# Substitutions in a nanobody against an FkbM family methyltransferase

The target is an FkbM family methyltransferase from an Actinomycetes bacterium.

Target sequence: MHRLPPALAAAATPRILELLGDGPGRVLELGFAGIHARPLELAGWEVVVVEPDPVRVEQARQRGAQVVDRPEDRFDAVVAPAGAGLEGIEAARAIIVARDGSVHERR

Starting nanobody, numbered sequentially along the chain: QVQLQESGGGLVQAGGSLRLSCAASGNTSNLYVMGWYRQAPGKEREFVAAINHKGKTKYADSVKGRFTISRDNAKNTVYLQMNSLKPEDTAVYYCASRTYGYWGQGTQVTVSS

In silico complex, binder last:
Amino acid sequence: MHRLPPALAAAATPRILELLGDGPGRVLELGFAGIHARPLELAGWEVVVVEPDPVRVEQARQRGAQVVDRPEDRFDAVVAPAGAGLEGIEAARAIIVARDGSVHERR
Amino acid sequence: QVQLQESGGGLVQAGGSLRLSCAASGNTSNLYVMGWYRQAPGKEREFVAAINHKGKTKYADSVKGRFTISRDNAKNTVYLQMNSLKPEDTAVYYCASRTYGYWGQGTQVTVSS
């Protein structure tokens, strides 16, 4: 999993929102420490955060995100960095943030 | 803290209608998505409908075309209009904001044949 600098990850938010639209639905944010959670909520989504790094879990909670260890639900979309393992995640759509900060929908 | 209170449940014959209400109180400024869920005896809780602050909606396939979710932002209240009710709609109906773990206490809907 490729970790982006926080400023570059946050700069991807407008494009993520453009691709996803207005919701409602459930979105899994993977590996961004909740950076996109509030913007996604404001756009009309319910957001669940998975963060593999324990230090970054606390950052996500400070941002008010719902952080889980293992997602058990089916999601309407996942938002993840390029190279993230999506095995075991069930989502209808996948929004990928590349190492250079560009954003695309997989499939 | 947010408190959610459902009302409007009851006994109705198949083919009938009911309107459920969910009043939200407390710090409601972050309740962007509200939903209805239901649980029949011995079954898992299942999604029924959701609405976000922009008025966009989503429905479970089993209720699409019969149920309508709406909201009144000025009253912090969400509604579920249930038409063409069937016995299989019998359940306790819960209002929820799942992101923050807020759930109402539920209201019973019983549809007799």

Every structure and binding effect described here is a computed prediction, and none has been measured.

## Step 1: p.Ala50Phe and p.Thr99Asn

The nanobody's Ala50, in CDR2, rests against target Pro24, while Thr99, in CDR3, grazes target Glu41, Glu46, Val47 and Gln66. Replacing them with phenylalanine and asparagine is predicted to impair binding severely, so the starting design remains the template. No reliable complex emerges. A phenyl ring may be too large to sit beside Pro24, though either substitution could be responsible.

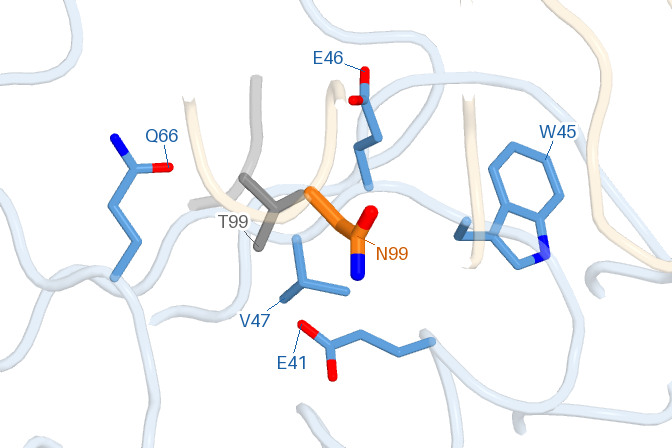
p.Thr99Asn overlaid on the template's pose near target Glu41, Glu46 and Gln66, with the old side chain gray, the new one orange and target residues blue. Each close-up shows one of several predicted models, with close polar atoms joined by dashes; the discussion ignores those that don't recur across predictions.

## Step 2: p.Val33Asn and p.Arg98Asp

Val33 in CDR1 lies against target Gly44, Trp45 and Glu46. Arg98 in CDR3 forms a salt bridge with target Asp73, makes a backbone hydrogen bond to Glu46 and leans on the like-charged Arg26. The variant is far less likely to bind, by the model, and is dropped. Its placement is uncertain, but plausible costs include lost nonpolar packing and a new negative charge facing Asp73.

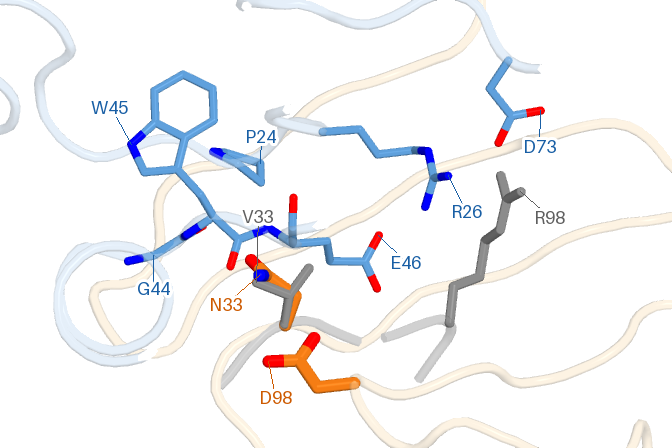
p.Val33Asn and p.Arg98Asp on the template's pose, with target Arg26, Trp45, Glu46 and Asp73.

## Step 3: p.Lys54Leu and p.Lys58Met

Both of these CDR2 lysines form salt bridges, Lys54 with target Asp22 and Lys58 with target Asp76. Lys54 also touches target Ala43. Making both hydrophobic is predicted to be strongly deleterious, and the template stands. The model finds no dependable pose. Leucine and methionine cannot pair with a carboxylate, which suggests that at least one of the bridges matters.

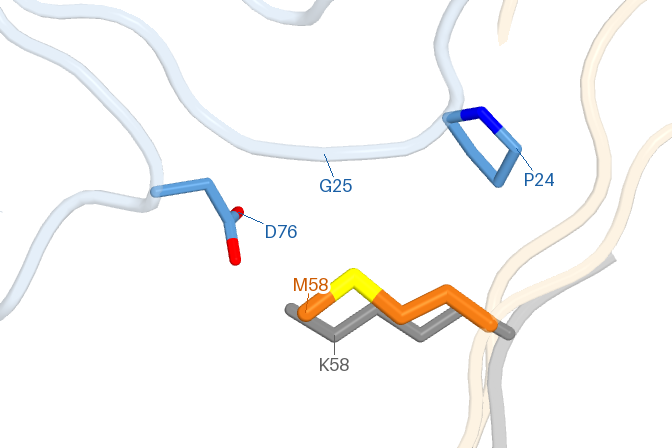
p.Lys58Met beside target Pro24, Gly25 and Asp76.

## Step 4: p.Thr99Asp

The nanobody's Thr99, in light contact with target Glu41, Glu46, Val47 and Gln66, now changes alone. Aspartate is predicted to impair binding greatly and is not kept. There is no trustworthy structure to inspect, but an added negative charge near the target's glutamates is likely to be repelled.

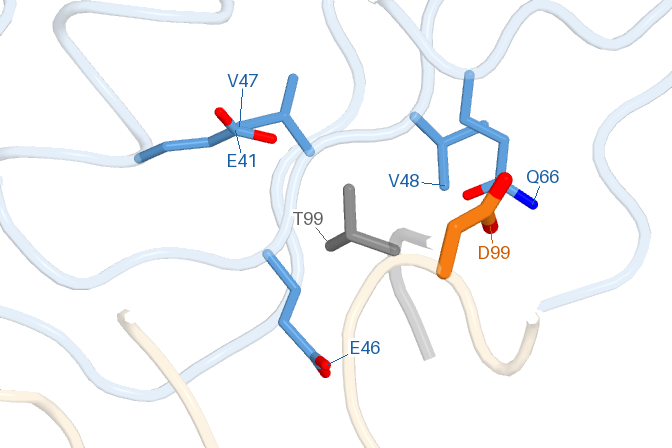
p.Thr99Asp superimposed on the template's pose, among target Glu41, Glu46, Val48 and Gln66.

## Step 5: p.Thr99Asp and p.Tyr100Arg

The same substitution at Thr99 comes with arginine in place of its CDR3 neighbor Tyr100, which hydrogen-bonds to target Glu41. The pair is predicted to improve binding, and this variant becomes the template.

Arg100 forms a salt bridge with target Glu41. Asp99 forms another with target Arg26, sits against Glu46 and Val48, and makes a backbone hydrogen bond to Glu46, although their like charges are close. Elsewhere, nanobody Val33 loses contact with target Gly44.

Arg100 is the only difference from step 4, so it rescues the aspartate, perhaps by balancing its charge and anchoring the loop. Whether Asp99 adds anything over threonine is unknown, because the arginine is not tried alone.

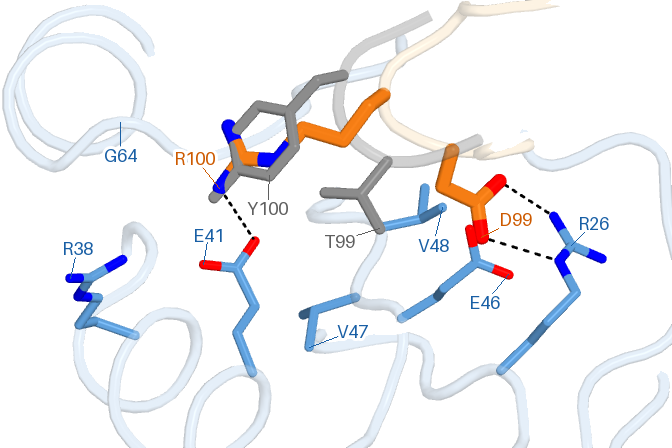
p.Thr99Asp and p.Tyr100Arg with target Arg26, Glu41, Glu46 and Val48.

## Step 6: p.Tyr32Lys and p.Ser97Gly

Tyr32 in CDR1 lies across Glu41 and Leu42 of a target helix, and Ser97 in CDR3 just brushes target Glu46. By the model, the variant is much less likely to bind than the new template, so it is set aside. No convincing pose is found. Lysine may be a poor stand-in for a flat ring, even near a glutamate, and glycine may loosen CDR3.

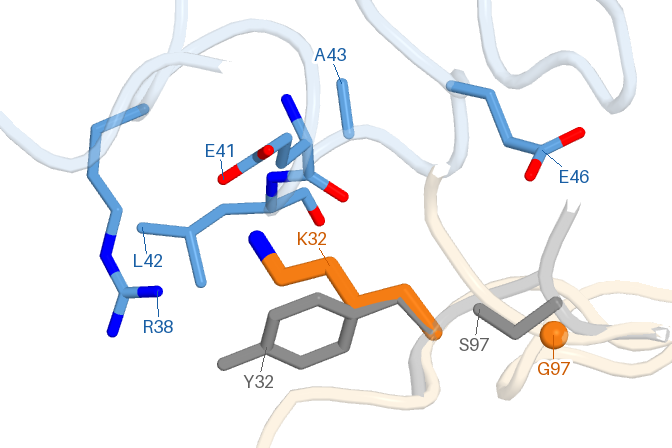
p.Tyr32Lys and p.Ser97Gly placed on the template's pose, near target Arg38, Glu41, Leu42 and Glu46.

## Step 7: p.Tyr32Asp and p.Ile51Leu

Here the nanobody's Tyr32, which covers target Glu41 and Leu42, becomes acidic. Ile51 in CDR2, in marginal contact with target Pro24, becomes its isomer leucine. The combination is predicted to be highly deleterious and is rejected. The model cannot place it with confidence. Aspartate is the likelier cause, since it removes the ring and would bring negative charge toward Glu41.

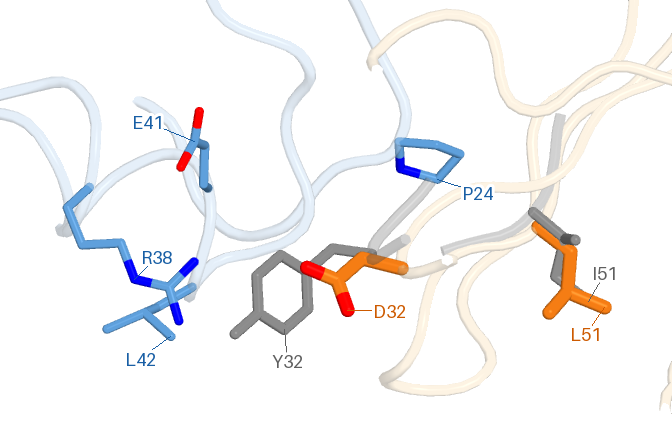
p.Tyr32Asp and p.Ile51Leu alongside target Pro24, Arg38, Glu41 and Leu42.

## Step 8: p.Tyr32Ile and p.Asp99Phe

Hydrophobic residues replace nanobody Tyr32, on the target helix, and Asp99, which pairs with target Arg26 and contacts Glu46 and Val48. This is predicted to impair binding sharply, leaving the template unchanged.

This time there is a pose to read. Ile32 touches target Glu41, Gly44 and Glu46, with a backbone hydrogen bond to the last, and Phe99 lies against target Gly25, Arg26 and Glu46. Other nanobody residues shift too: Val33 trades target Trp45 for Pro24, and Asn52 loses its hydrogen bond to the backbone of target Asp22. The new contacts apparently fail to repay such losses, which include the salt bridge to Arg26.

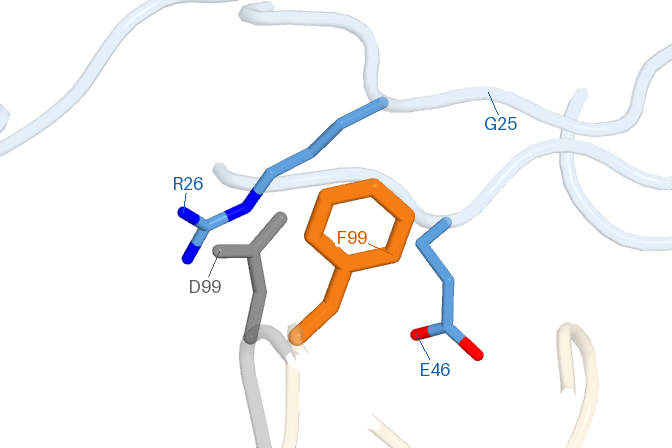
p.Asp99Phe with target Gly25, Arg26 and Glu46, the template overlaid on the variant's pose.

## Step 9: p.Asp99Trp and p.Arg100Met

In CDR3, Asp99 and Arg100 pair with target Arg26 and Glu41, respectively. Tryptophan and methionine make the nanobody far less likely to bind, by the model, and neither is retained. The binding geometry is unresolved, but neither residue can form a salt bridge, and hydrophobic bulk probably suits this charged patch poorly.

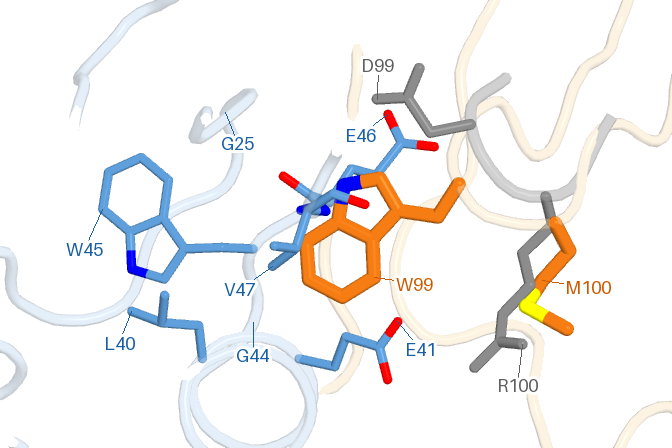
p.Asp99Trp and p.Arg100Met mapped onto the template's pose, near target Glu41, Trp45 and Glu46.

## Step 10: p.Val33Ile and p.Asn52Ser

Nanobody Val33 contacts target Trp45 and Glu46. Asn52 in CDR2 nestles against target Pro24 and Gly44 and hydrogen-bonds to the backbone of Asp22 and Gly44. Although both substitutions are conservative, together they are predicted to be strongly deleterious and are discarded. No reliable pose results. Serine may be too short to reach the target backbone, or isoleucine may crowd a snug site.

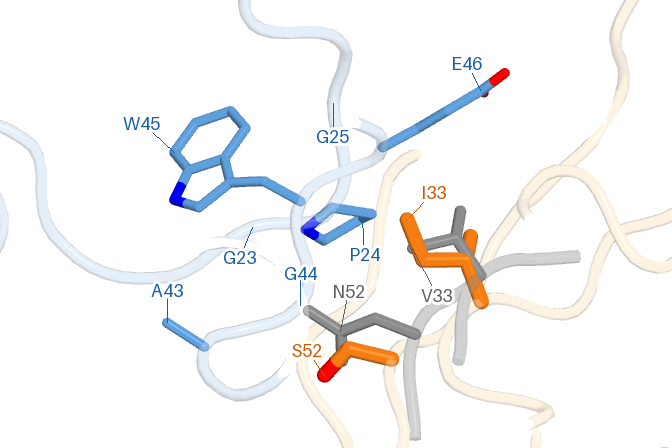
p.Val33Ile and p.Asn52Ser next to target Pro24, Gly44, Trp45 and Glu46.

## Step 11: p.Lys58Trp and p.Asp99Ile

In the template, Lys58 touches target Pro24 and pairs with Asp76, while the nanobody's Asp99 pairs with target Arg26. The substitutions are predicted to impair binding badly, so both charged residues stay. With no credible complex to examine, the simplest inference is that nonpolar surface cannot replace one or both salt bridges.

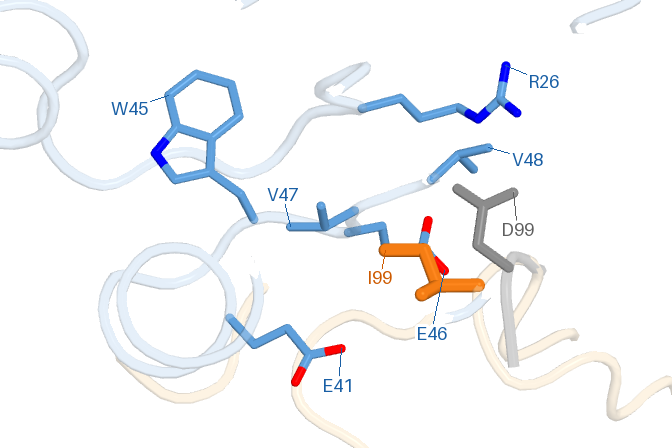
p.Asp99Ile set on the template's pose beside target Arg26, Glu46 and Val48.

## Step 12: p.Ser97Gly and p.Arg100Ala

This step trims CDR3 at Ser97, which skims target Glu46, and at Arg100, the partner of target Glu41. The model rates the variant much less likely to bind, and it is dropped. Its pose is uncertain. Losing arginine may leave the nanobody's Asp99 uncompensated, as in step 4, though the glycine could also contribute.

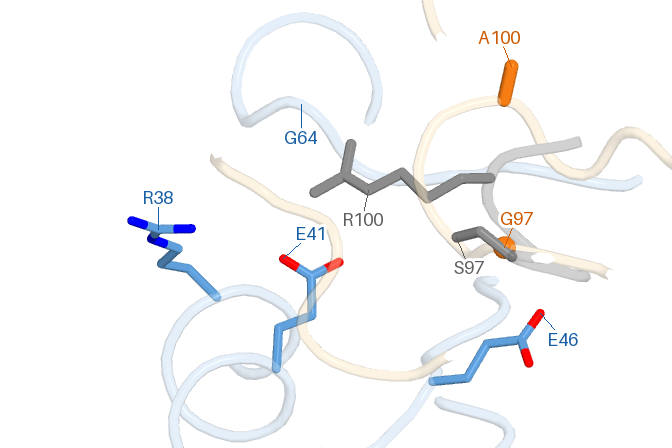
p.Ser97Gly and p.Arg100Ala with target Arg38, Glu41, Glu46 and Gly64.

## Step 13: p.Arg98His

Nanobody Arg98 forms a salt bridge with target Asp73 while sitting close to the positive charge of target Arg26. Histidine here is predicted to be severely deleterious on its own, and arginine stays. The model settles on no clear pose. Histidine is shorter and mostly uncharged, so reaching Asp73 probably matters more than easing repulsion from Arg26. That reading also fits the aspartate in step 2.

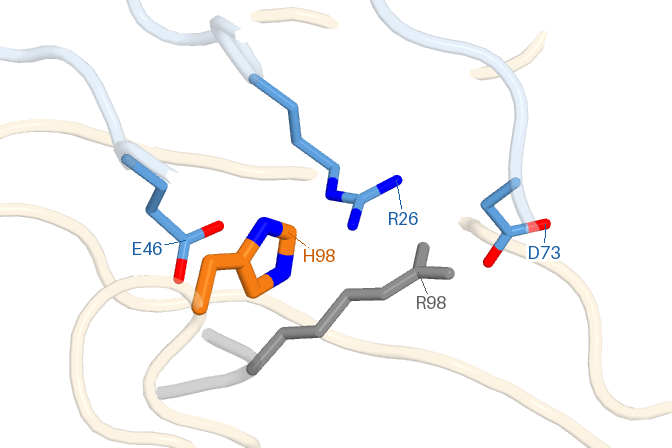
p.Arg98His on the template's pose, with target Arg26, Glu46 and Asp73.

## Step 14: p.Val33Asp and p.Lys54Arg

The nanobody's Val33 rests on target Trp45 and Glu46, and its Lys54 pairs with target Asp22 and touches Ala43. Changing both is predicted to impair binding heavily, so the template holds. No dependable structure is obtained. Arginine preserves the charge at position 54, so suspicion falls mainly on the aspartate, which would lie beside target Glu46.

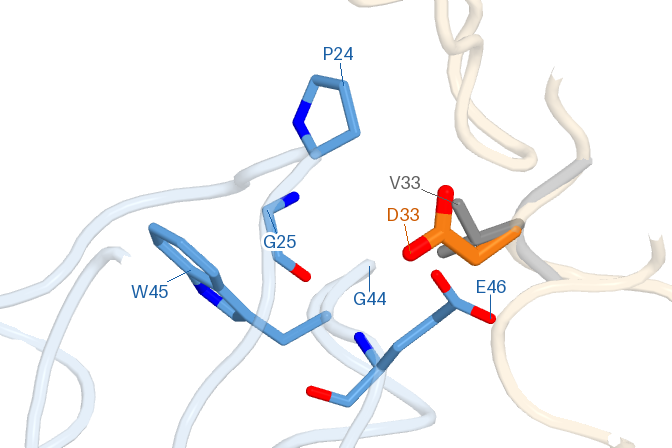
p.Val33Asp overlaid on the template's pose near target Pro24, Trp45 and Glu46.

## Step 15: p.Val33Leu

Nanobody Val33, against target Trp45 and Glu46, is exchanged for a slightly longer hydrophobic residue. Leucine alone makes binding far less likely, by the model, and is not adopted. It yields no well-defined complex. The site seems to demand valine's compact shape as well as its nonpolar character, consistent with the variants carrying asparagine, isoleucine and aspartate.

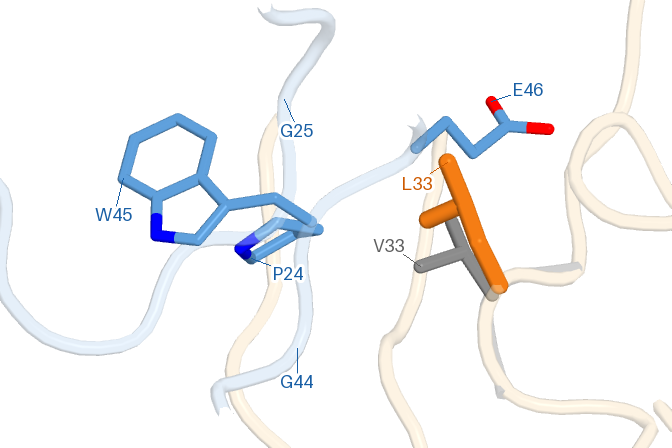
p.Val33Leu superimposed on the template's pose, with target Pro24, Gly44, Trp45 and Glu46.

## Step 16: p.Met34Leu

Met34 in CDR1 makes no consistent contact with the target. Leucine is predicted to be beneficial and joins Asp99 and Arg100 in the template. It makes no consistent contact either, so contacts do not explain the gain. This position usually points into a nanobody's core, where leucine might help to seat the neighboring Tyr32 and Val33.

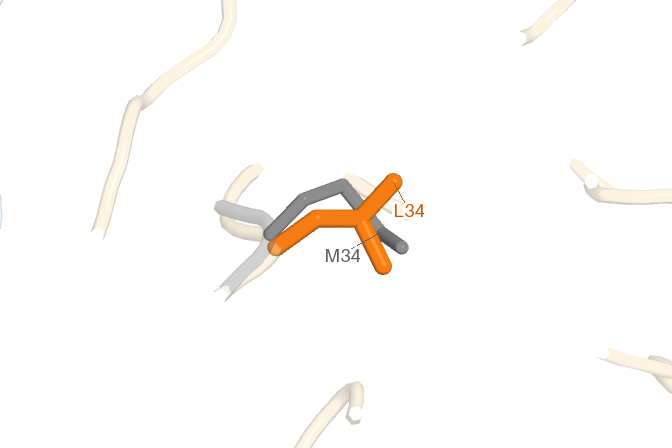
p.Met34Leu, with no target residue near enough to be drawn.

## Step 17: p.Asn30Met

Asn30 in CDR1 hydrogen-bonds to target Arg38. Methionine is predicted to be roughly neutral, and the template keeps asparagine. Met30 has no lasting contact with the target, so the lost hydrogen bond seems to be worth little, perhaps because water can take its place.

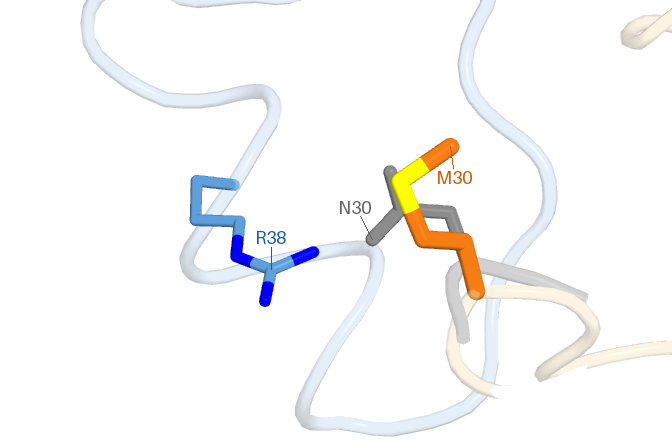
p.Asn30Met beside target Arg38.

## Step 18: p.Ile51Val

Nanobody Ile51, which only grazes target Pro24, is shortened by one carbon. By the model, the variant is about as likely to bind as the template, which stays as it is. Val51 has no persistent target contact, suggesting that the original touch contributes little.

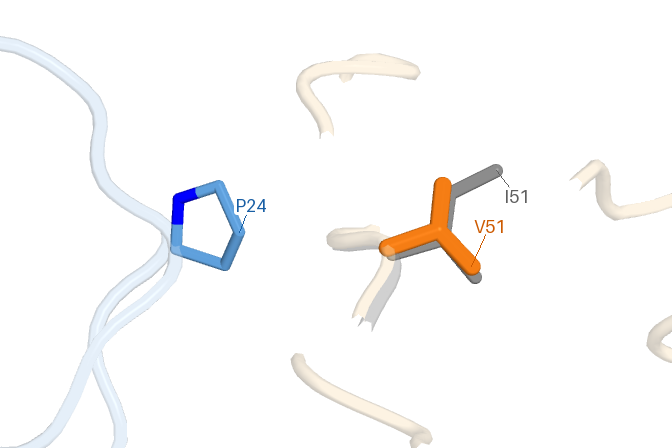
p.Ile51Val beside target Pro24.

## The resulting design: p.Met34Leu, p.Thr99Asp and p.Tyr100Arg

The best design is the template from step 16. It is far more likely to bind than the starting nanobody, by the model, and its interface is predicted with confidence.

Final sequence: QVQLQESGGGLVQAGGSLRLSCAASGNTSNLYVLGWYRQAPGKEREFVAAINHKGKTKYADSVKGRFTISRDNAKNTVYLQMNSLKPEDTAVYYCASRDRGYWGQGTQVTVSS

In this complex, the nanobody's Asp99 and Arg100 keep their salt bridges and also hydrogen-bond to target Gln66. Further hydrogen bonds link Arg100 to the backbone of target Gly64, and nanobody Tyr32 to target Arg38.

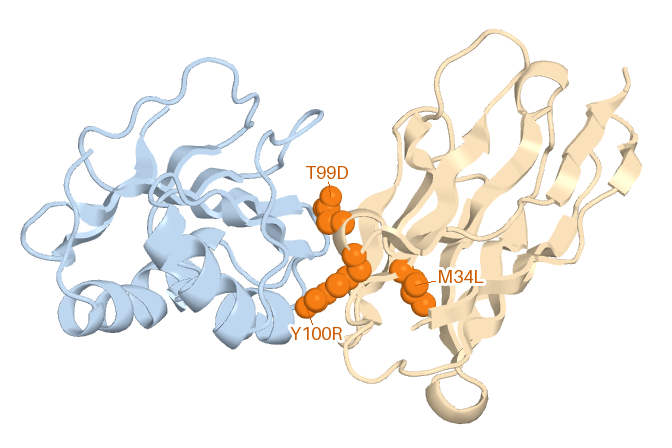
The whole final complex, with the target pale blue, the nanobody pale orange and the side chains that differ from the start as orange spheres.

## What this target wants from a binder

The predictions favor matched charges in CDR3: Arg98 for target Asp73, Asp99 for target Arg26 and Arg100 for target Glu41. The acid at 99 is favored only in the company of Arg100. In CDR2, they favor keeping Lys54 and Lys58 opposite target Asp22 and Asp76, although that evidence comes from paired substitutions.

Around target Pro24 and the stretch from Glu41 to Glu46, they favor a close fit. The clearest case is the nanobody's compact Val33. Paired substitutions also support keeping its aromatic Tyr32, small Ala50 and backbone-binding Asn52. Away from the contact surface, leucine is preferred to methionine at nanobody position 34, while positions 30 and 51 tolerate methionine and valine without gain.

The predictions argue against enlarging the nanobody's Val33, shortening its Arg98, trading salt bridges for hydrophobic bulk, or placing an uncompensated acid near target Glu41 and Glu46.